Client: The target is linear gramicidin dehydrogenase LgrE.

Target sequence: MADDRPVRLHCFAHSGGASPFQNWTVDVGPGVVPVPVLLPGGERRPGEPRVTTHEALIADLLPHFTDVGREPYVLYGHGLGAMVALCVTRALHEAGLPGPALLAVAAWPPPPAPADLPDTRGATDDELLQRLSSRGGVPLTSDEGVWLRAALPVIRADMELAESLHAALGRPSPAGPLRTPLLVISSQENPLARDSATGDWQAWTQGPIHSRTVPGRHFFSGSHELPRLLGRACRVVRRVEAQPVPVG

Starting nanobody: QVQLVETGGGLVQPGGSLRLSCTASGFTFSEAEMNWVRQAPGKGLEWLSLISPGSTIISYADSVKGRFTISRDNAKNTLYLQMNSLQPDDTAVYFCARLDISLSGDGVSFKPHWGQGTQVTVSS

Structure prediction before any mutation:
């Protein structure tokens, strides 16, 4: 029990920052180290432009995972971070590099199913605001509408990335489906629209899919249940990977 | 607890300038999208400007573009609004606001918090 090496849990927030995970070290429990994945233009990288393409994203992130050695690791992604984690997993698979022992995803439908987000290509700010207002049921004359308008420039950058990731993931991979086990996490109190398609995630992997529900709402960041679940999943991964693996 | 404290308001003549400051505590300022908003007497809330955590995305409302400049100092947990060429229509309470933005399968989510505000009065 005492001298087991920890499992690294790489965490991808919707914003590319670390703050959603800052208290996770206690809740994930022993043998697990949460490692936030930092994106350009966000926390700790404020002098860099935000990435908006699949190519730029992979060029930035993939080197972080080429030195993982033989030790198992786990990826977790929430919202747009789920798409980022999936793209990293697929890029490692295509490169013939060791992928994560488990990919956990939350709050995003499996590609190619579209998220509930409008097309940004060619849209003016007014057109995009109207589309977001209509889809979200947020009157532009309300206080929520003022905040939607305020958020639009940041939203546009993130939506451009999401569109690029969705397009890349919609194309067949020459390496075929993943073998990575998946953990699909849902919110108990406010199930996400179109996020109930756990079976559609099976198209992404020949490995097993597990589904779990946690209490809470959108962001999940204040819940102790989610990091505890991920910690348990990581400890299962360590136990399985500790068994001898036949050569050949 | 999240706290945002605006300072720098006051009385100024038309054509004058003011610099507003907002000191943040109780959260990681360097990770937050920050905004300036205002509310004129008897009017609704008006968004003025946004700055991303890394200052790589900056945006202004048409009503203030070219006259107002948003900036931030993450080391000092402080947000700024430089206001030039002030006119009577700029009279309002000015608030800084933390805005968290998230994309998920539900679409776009955001959580604003704002301070107590600082009064700016532009009068002859």
């Amino acid at each position: 029990m005492a001298d087991d090496r920890p499992v690294r849990l790489h965490c991808f927030a919707h914003s590319g920052g670390a703050s959603p995970f800052q208290n996770w070290t206690v809740d994930v429990g022993p043998g697990v180290v949460p490692v936030p994945v930092l994106l350009p233009g966000g926390e700790r990288r404020p002098g860099e432009p935000r990435v908006t393409t699949h190519e730029a994203l992979i060029a930035d992130l993939l080197p972080h995972f080429t030195d993982v050695g033989r030790e198992p690791y786990v990826l977790y992604g929430h919202g747009l971070g789920a798409m980022v984690a999936l793209c990293v997993t697929r890029a490692l698979h295509e490169a013939g590099l060791p992928g994560p022992a488990l990919l956990a995803v939350a709050a995003w439908p499996p590609p190619p199913a579209p998220a509930d987000l409008p097309d940004t290509r060619g849209a003016t700010d007014d057109e995009l605001l109207q589309r977001l207002s209509s889809r979200g049921g947020v009157p532009l004359t309300s206080d929520e509408g003022v905040w939607l308008r305020a958020a639009l420039p940041v939203i546009r950058a993130d939506m451009e990335l999401a569109e690029s990731l969705h397009a890349a993931l919609g194309r067949p991979s020459p390496a075929g489906p993943l073998r990575t086990p998946l953990l699909v996490i849902s919110s108990q109190e406010n199930p996400l629209a179109r996020d109930s398609a756990t079976g559609d995630w099976q198209a992404w992997t020949q490995g097993p899919i597990h589904s779990r529900t946690v209490p809470g709402r959108h962001f999940f960041s204040g819940s102790h249940e989610l990091p505890r679940l991920l910690g348990r999943a990581c400890r299962v991964v360590r136990r399985v990977e500790a068994q001898p693996v036949p050569v050949g | 607890q999240v706290q945002l404290v605006e300072t720098g308001g006051g009385l100024v003549q038309p054509g004058g300038s003011l610099r507003l400051s907002c000191t943040a505590s109780g959260f990681t300022f360097s990770e937050a999208e920050m905004n300036w908003v205002r509310q004129a007497p008897g009017k609704g809330l008006e968004w003025l400007s946004l700055i991303s955590p890394g200052s790589t995305i900056i945006s202004y409302a048409d009503s203030v573009k070219g006259r107002f400049t948003i900036s931030r100092d993450n080391a000092k947990n402080t947000l700024y609004l430089q206001m030039n060429s002030l006119q009577p229509d700029d009279t309002a309470v000015y608030f800084c606001a933390r805005l968290d933005i998230s994309l998920s399968g539900d679409g776009v989510s955001f959580k604003p918090h704002w301070g107590q505000g600082t009064q700016v009065t532009v009068s002859s």

Consultant: Every structure here, and every gain, loss or tie, is computed rather than measured.

Client: What does I57T+S109D do? Binder Ile57 in CDR2 touches target Arg50, Pro153 and Val154, while Ser109 in CDR3 grazes target His218 and Phe219.

Consultant: This variant is a better predicted binder and becomes the incumbent, the design to build on. Thr57 has no lasting contact, but Asp109 hydrogen-bonds to target Asn190 and His218. Its carboxylate may reach partners that serine cannot, though either swap could explain the gain.

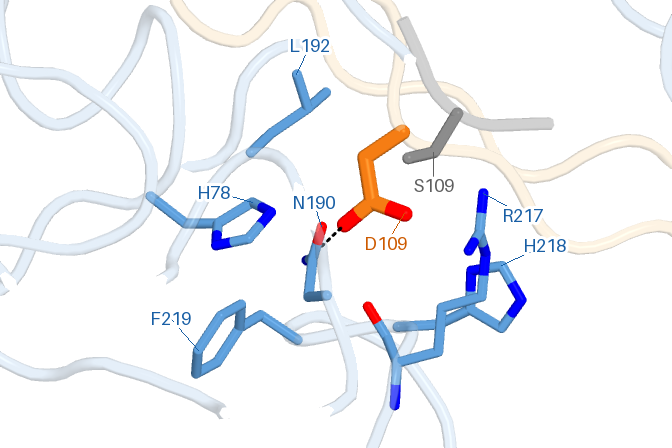
S109D near target Asn190 and His218, with the old side chain gray, the new one orange and target residues blue. Dashes in these pictures mark polar contacts in a single prediction; some don't hold up in repeat predictions, and the text doesn't count them.

Client: And D106Y+V108I+P112F, all in CDR3? Binder Asp106 forms a salt bridge with target Arg135, Val108 touches target Leu132, Leu148 and Ile155, and Pro112 meets target Trp147.

Consultant: Predicted binding is weaker, and the binder repositions. Tyr106 lies against target Ala107, Trp108, Pro109 and Leu192, Ile108 meets target Met159, and Phe112 reaches target Val138, Glu144 and Trp147. The lost salt bridge and added bulk may both matter.

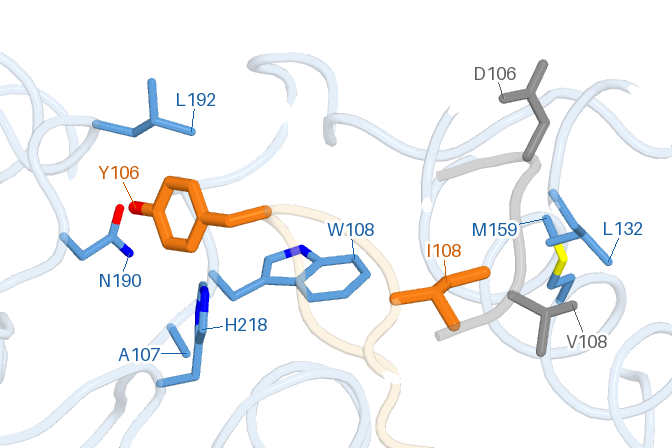
D106Y+V108I near target Trp108 and Met159, with the old binder overlaid on the new pose.

Client: What about E31R+E33R in CDR1? Binder Glu31 pairs with target Arg44 but sits near the like-charged Glu43. Binder Glu33 touches target Val154.

Consultant: The predicted effect is negative. Arg33 keeps the valine contact, while Arg31 touches target Glu43 and approaches Arg44. With both charges on this patch, reversing the binder's charge probably trades one repulsion for another while sacrificing a salt bridge.

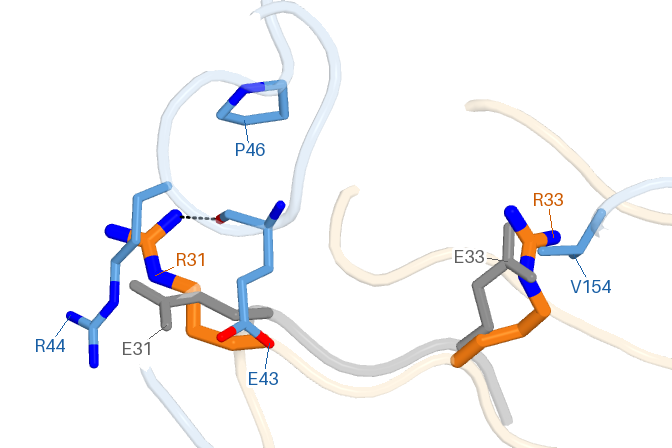
E31R+E33R beside target Glu43, Arg44 and Val154.

Client: How does E31R+L103Q fare? Glu31 has those same neighbors. In CDR3, Leu103 contacts target His14, Trp108, Asp158 and Met159, and its backbone bonds to target His14 and Leu80.

Consultant: It is a poorer predicted binder, with an altered pose. Gln103 touches only target His14 and Ser15, without either backbone bond, and Arg31 again approaches target Arg44. Leucine's largely hydrophobic surroundings may suit an amide badly, but that swap isn't isolated.

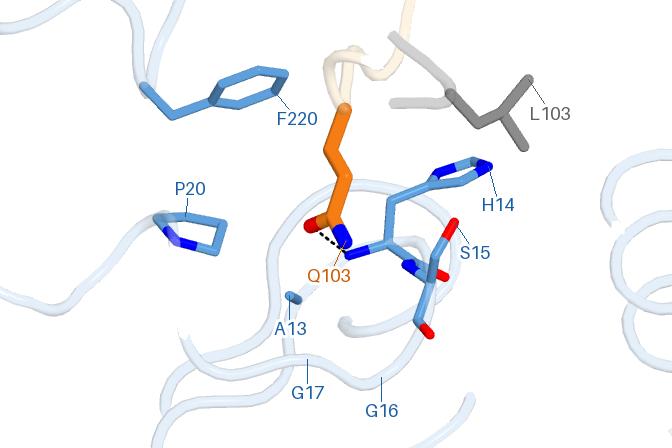
L103Q near target His14 and Ser15, with the old binder overlaid on the new pose.

Client: What happens with E31G+G105F? Binder Glu31 still sits by target Glu43 and Arg44, and Gly105 in CDR3 skims target Ala107, Trp108, Pro109 and Leu117.

Consultant: Predicted binding is stronger, so both swaps join the incumbent. Phe105 rests against target Trp108, Pro109, Ala113 and Leu117, with backbone bonds to target Ala107 and Arg135. Gly31 makes little contact, but target Glu43 gains a hydrogen bond from binder Thr28's backbone and a salt bridge with binder Arg98. Covering a hydrophobic patch and relieving repulsion could both contribute.

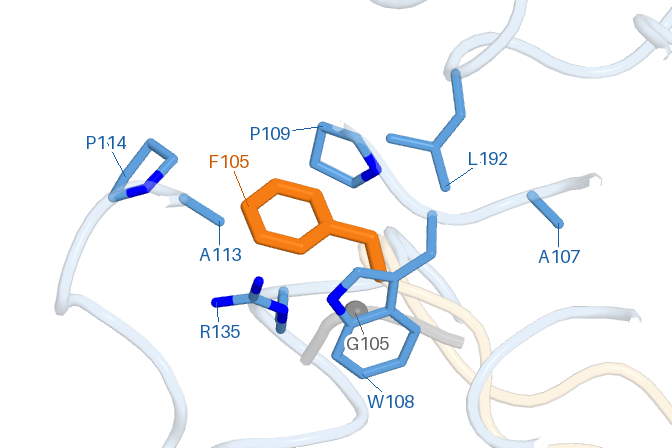
G105F among target Ala107, Trp108, Pro109 and Ala113.

Client: And P53G+I101F? Binder Pro53 in CDR2 has no consistent partner, and Ile101 in CDR3 touches target Ala151 and Val154.

Consultant: That variant is inferior by the score. Phe101 keeps both contacts and adds target Ile155, while Gly53 makes none. Binder Leu99 loses target Ala150, and binder Asp100 loses target Pro20. The ring may displace its neighbors, or glycine may loosen CDR2.

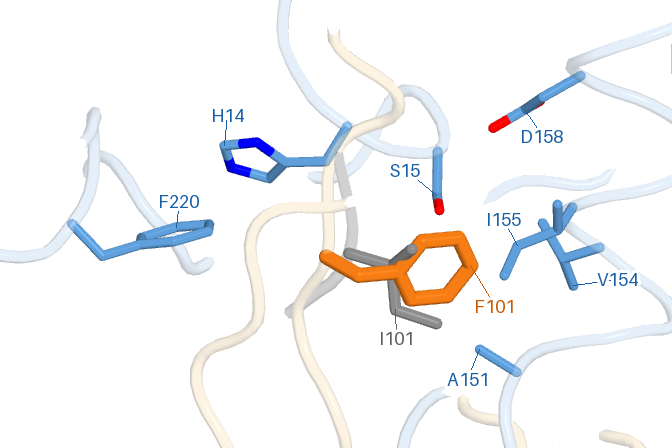
I101F beside target Ala151, Val154 and Ile155.

Client: What of G107D+F110G in CDR3? Binder Gly107 has no regular contact, while Phe110 lies against target Glu144, Trp147 and Leu148.

Consultant: Predicted binding is far weaker, and no reliable pose emerges from which to read contacts. Removing the ring plausibly costs hydrophobic packing, and replacing Gly107 could restrict the loop's shape.

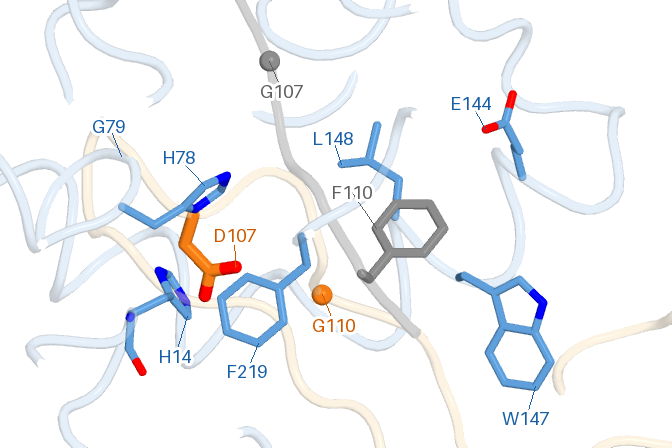
G107D+F110G overlaid on the earlier pose, near target His78, Trp147 and Leu148.

Client: How about G31D+I101V+S104F? Binder Gly31 brushes target Glu43 and Pro46, Ile101 meets target Ala151 and Val154, and Ser104 in CDR3 grazes target Gly79, Ala107, Trp108 and Leu192.

Consultant: The predicted effect is strongly negative. Asp31 bonds to target Arg44's backbone but puts negative charge beside target Glu43, which loses its bonds to binder Thr28 and Arg98. Val101 touches target Ala151 and Ile155, and Phe104 meets target Gly79 and Ala107. Repulsion at 31 and crowding at 104 are both plausible.

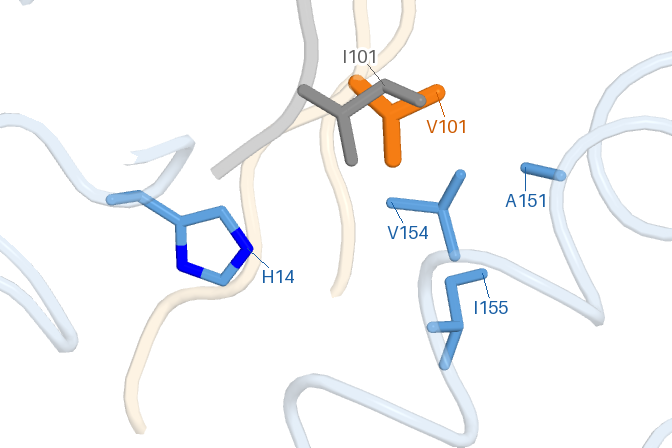
I101V near target Ala151, Val154 and Ile155.

Client: And T28N+L50I+D106E? Binder Thr28 in CDR1 bonds to target Glu43, Leu50 in CDR2 touches target Pro153, and Asp106 now only skims target Arg135, Gly136 and Leu192.

Consultant: Predicted binding is about unchanged, so the incumbent stays. Asn28 adds a bond to target Glu43's backbone, Ile50 keeps the proline contact, and Glu106 reaches target Pro191. These conservative swaps seem to preserve the relevant chemistry.

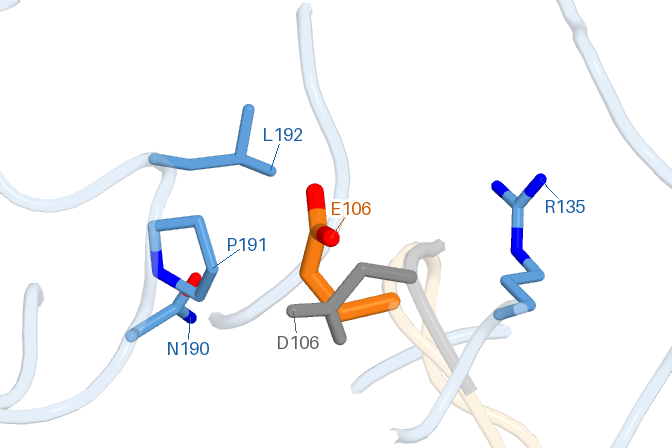
D106E near target Arg135, Pro191 and Leu192.

Client: What does E33M+D100I+D109Q do? Binder Glu33 touches target Pro153. In CDR3, Asp100 bonds to target Ser19 and touches Pro20 and Phe219, while binder Asp109 bonds to target His218 and touches His78 and Phe219.

Consultant: It gives a poorer predicted binder. Met33 keeps the proline contact, but Ile100 and Gln109 simply rest against target Phe220. Losing both aspartates' hydrogen bonds is a likely cost.

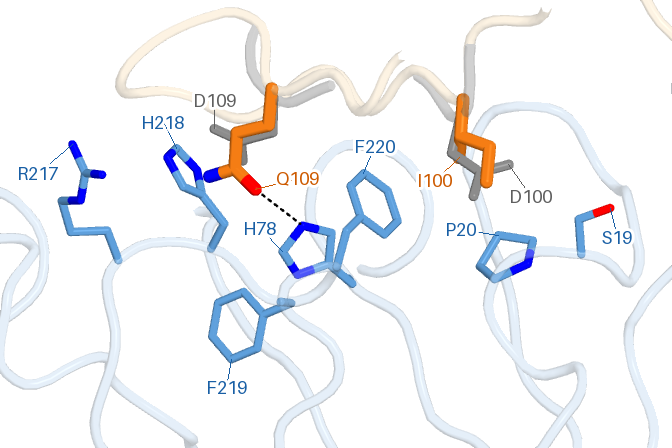
D100I+D109Q near target Ser19, His218 and Phe220.

Client: And S102Y+S104A? Binder Ser102 in CDR3 hydrogen-bonds to target His78 and touches His14 and Phe219. Binder Ser104 has only its glancing contacts around target Ala107.

Consultant: This one is far inferior by the score. Tyr102 contacts target His14, His218 and Phe220 without the His78 bond, and Ala104 makes little contact. Binder Thr28, Arg98 and Asp100 also lose polar links. A large ring in serine's space may disturb the wider interface, though alanine could share the blame.

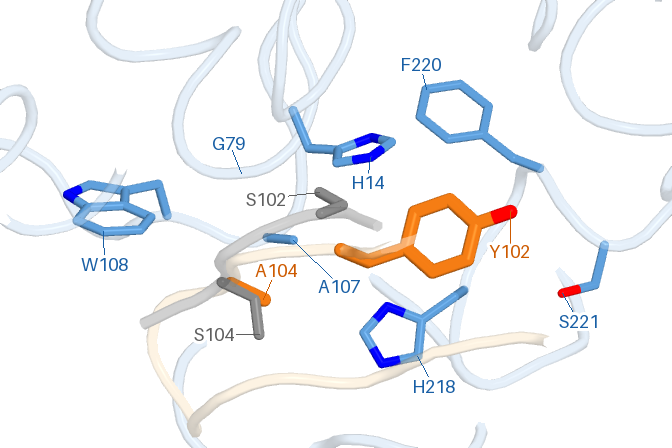
S102Y+S104A near target His14, Trp108, His218 and Phe220.

Client: What about F105Y+P112N? Binder Phe105 covers target Trp108, Pro109, Ala113 and Leu117, and Pro112 touches target Trp147.

Consultant: Predicted binding is weaker. Tyr105 keeps the backbone bonds but loses target Ala113 and Leu117, while Asn112 still meets target Trp147. The hydroxyl may suit that nonpolar patch poorly, or the loop may miss proline's rigidity.

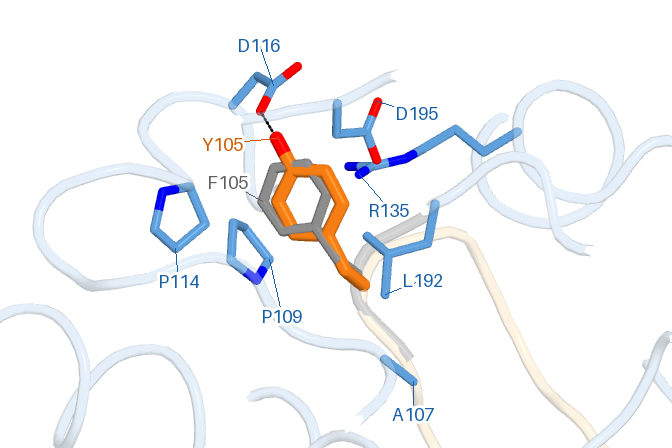
F105Y near target Ala107, Pro109 and Arg135.

Client: How does A97L+I101T+V108Y fare? In CDR3, Ala97 touches target Trp147, Ile101 meets target Ala151 and Val154, and Val108 contacts target Leu148 and Ile155.

Consultant: It is superior by the score and becomes the incumbent. Leu97 stays against target Trp147, and Thr101 makes only faint contacts. Tyr108 lies along target Ile155, Asp158 and Met159, hydrogen-bonding to the aspartate, and binder Asn35 gains a bond to target Ala150's backbone. Tyrosine's ring and hydroxyl seem suited to this mixed surface, although the three swaps share the result.

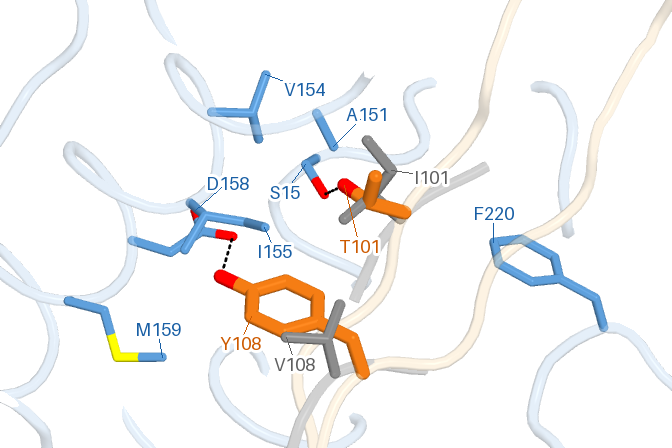
I101T+V108Y near target Val154, Ile155, Asp158 and Met159.

Client: And F105W+F110V? Binder Phe105 now touches target Trp108, Pro109 and Pro114, and Phe110 meets target Trp147 and Leu148.

Consultant: The variant is a much poorer predicted binder, and its placement is too uncertain to describe. Tryptophan may be too large and valine too small. Both variants lacking Phe110 lose a dependable pose, which is suggestive, but each carries another swap.

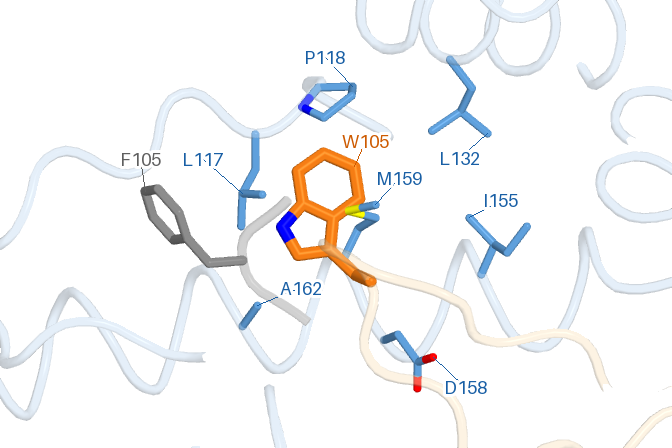
F105W overlaid on the earlier pose, near target Leu117, Leu132 and Met159.

Client: What happens with N35D+D109T? Binder Asn35 in CDR1 bonds to target Ala150's backbone. Asp109 touches target His218 and now bonds to the backbone of target Phe219 and Phe220.

Consultant: The predicted effect is large and negative. Asp35 touches the alanine without bonding, and Thr109 has no stable contact. Aspartate cannot donate a hydrogen bond as asparagine does, and threonine probably cannot replace a carboxylate facing backbone NH groups. Either loss could matter.

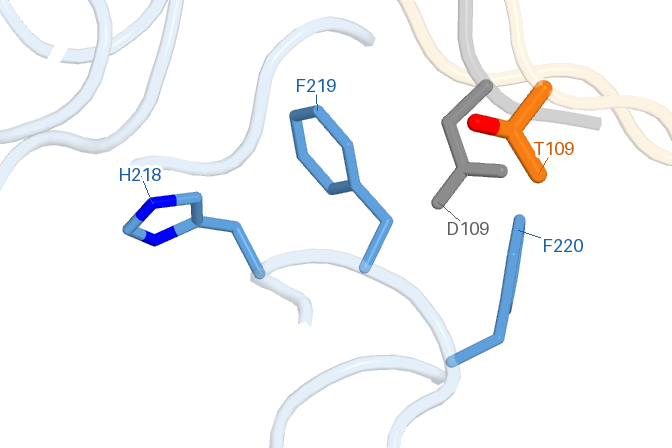
D109T beside target His218, Phe219 and Phe220.

Client: What of S104R+Y108V? Binder Ser104 skims target His78, Gly79, Ala107 and Trp108, while Tyr108 meets target Ile155, Asp158 and Met159.

Consultant: Predicted binding is weaker, and the binder sits differently. Arg104 forms a salt bridge with target Asp158 and touches His14, Ser15 and Val154, but binder Val108 only grazes target His218. The new ion pair apparently fails to offset losing tyrosine's contacts and the bonds from binder Thr28 and Asn35.

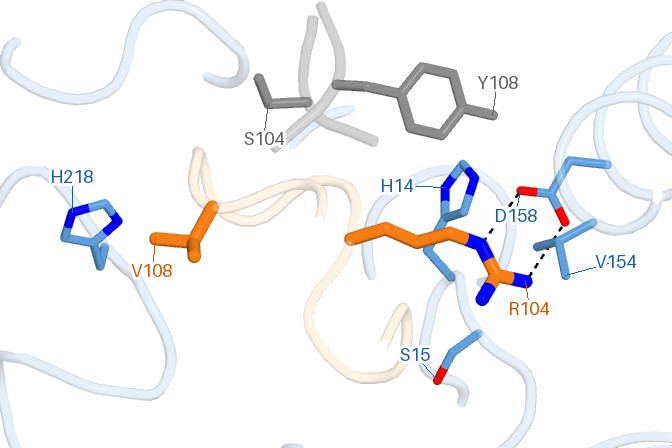
S104R+Y108V near target Asp158 and His218, with the old binder overlaid on the new pose.

Client: And E33D+L99I? Binder Glu33 brushes target Arg50, Pro153 and Val154, and Leu99 in CDR3 touches target Trp147 and Ala150.

Consultant: The predicted effect is roughly neutral, and the incumbent remains. Asp33 gains a salt bridge with target Arg50, and Ile99 adds target Ala151. The contacts don't explain why these additions bring no benefit.

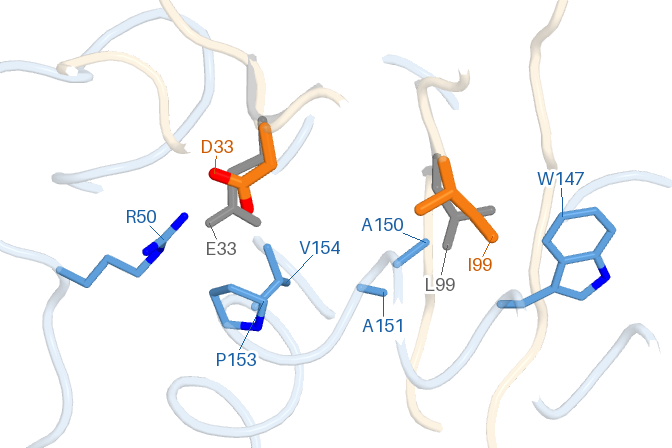
E33D+L99I near target Arg50, Trp147 and Ala151.

Client: Which design comes out best overall?

Consultant: The incumbent carrying E31G+I57T+A97L+I101T+G105F+V108Y+S109D. It is a far better predicted binder than the start, with a confidently modelled interface.

Its sequence: QVQLVETGGGLVQPGGSLRLSCTASGFTFSGAEMNWVRQAPGKGLEWLSLISPGSTTISYADSVKGRFTISRDNAKNTLYLQMNSLQPDDTAVYFCLRLDTSLSFDGYDFKPHWGQGTQVTVSS

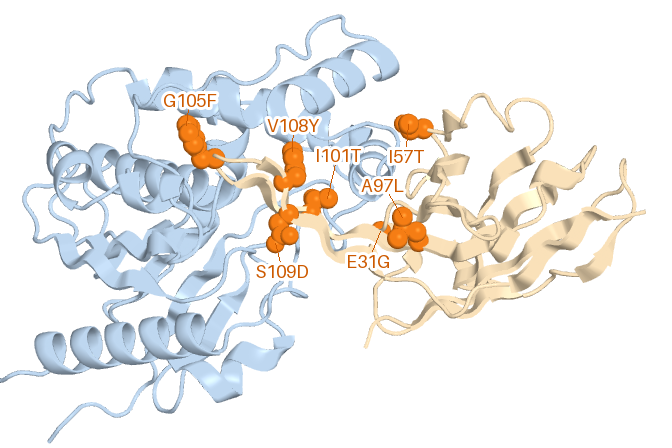
The final complex, with the target pale blue, the binder pale orange and side chains that differ from the start as orange spheres.

Client: So what does this target want from a binder?

Consultant: The predictions favor an interface carried mainly by CDR3, though the grouped swaps make each preference an inference. They favor phenylalanine at binder 105 against target Trp108 and Pro109, leucine at 103 beside target Leu80, and tyrosine at 108 reaching target Asp158. Target Trp147 is surrounded by hydrophobic binder residues: Leu97, Leu99, Phe110 and Pro112, plus framework Leu45 and Trp114.

For hydrogen bonds, they favor aspartate at binder 109 by target His218 through Phe220, aspartate at 100 by target Ser19, serine at 102 by target His78, and asparagine at 35 by target Ala150. Glycine at 31 appears to leave target Glu43 available to binder Thr28 and Arg98.

Conservative swaps at binder 28, 33, 50, 99 and 106 look tolerated. The predictions argue against charge at 31, bulky side chains at 102 or 104, enlarging the ring at 105, and giving up Asp109 or Phe110.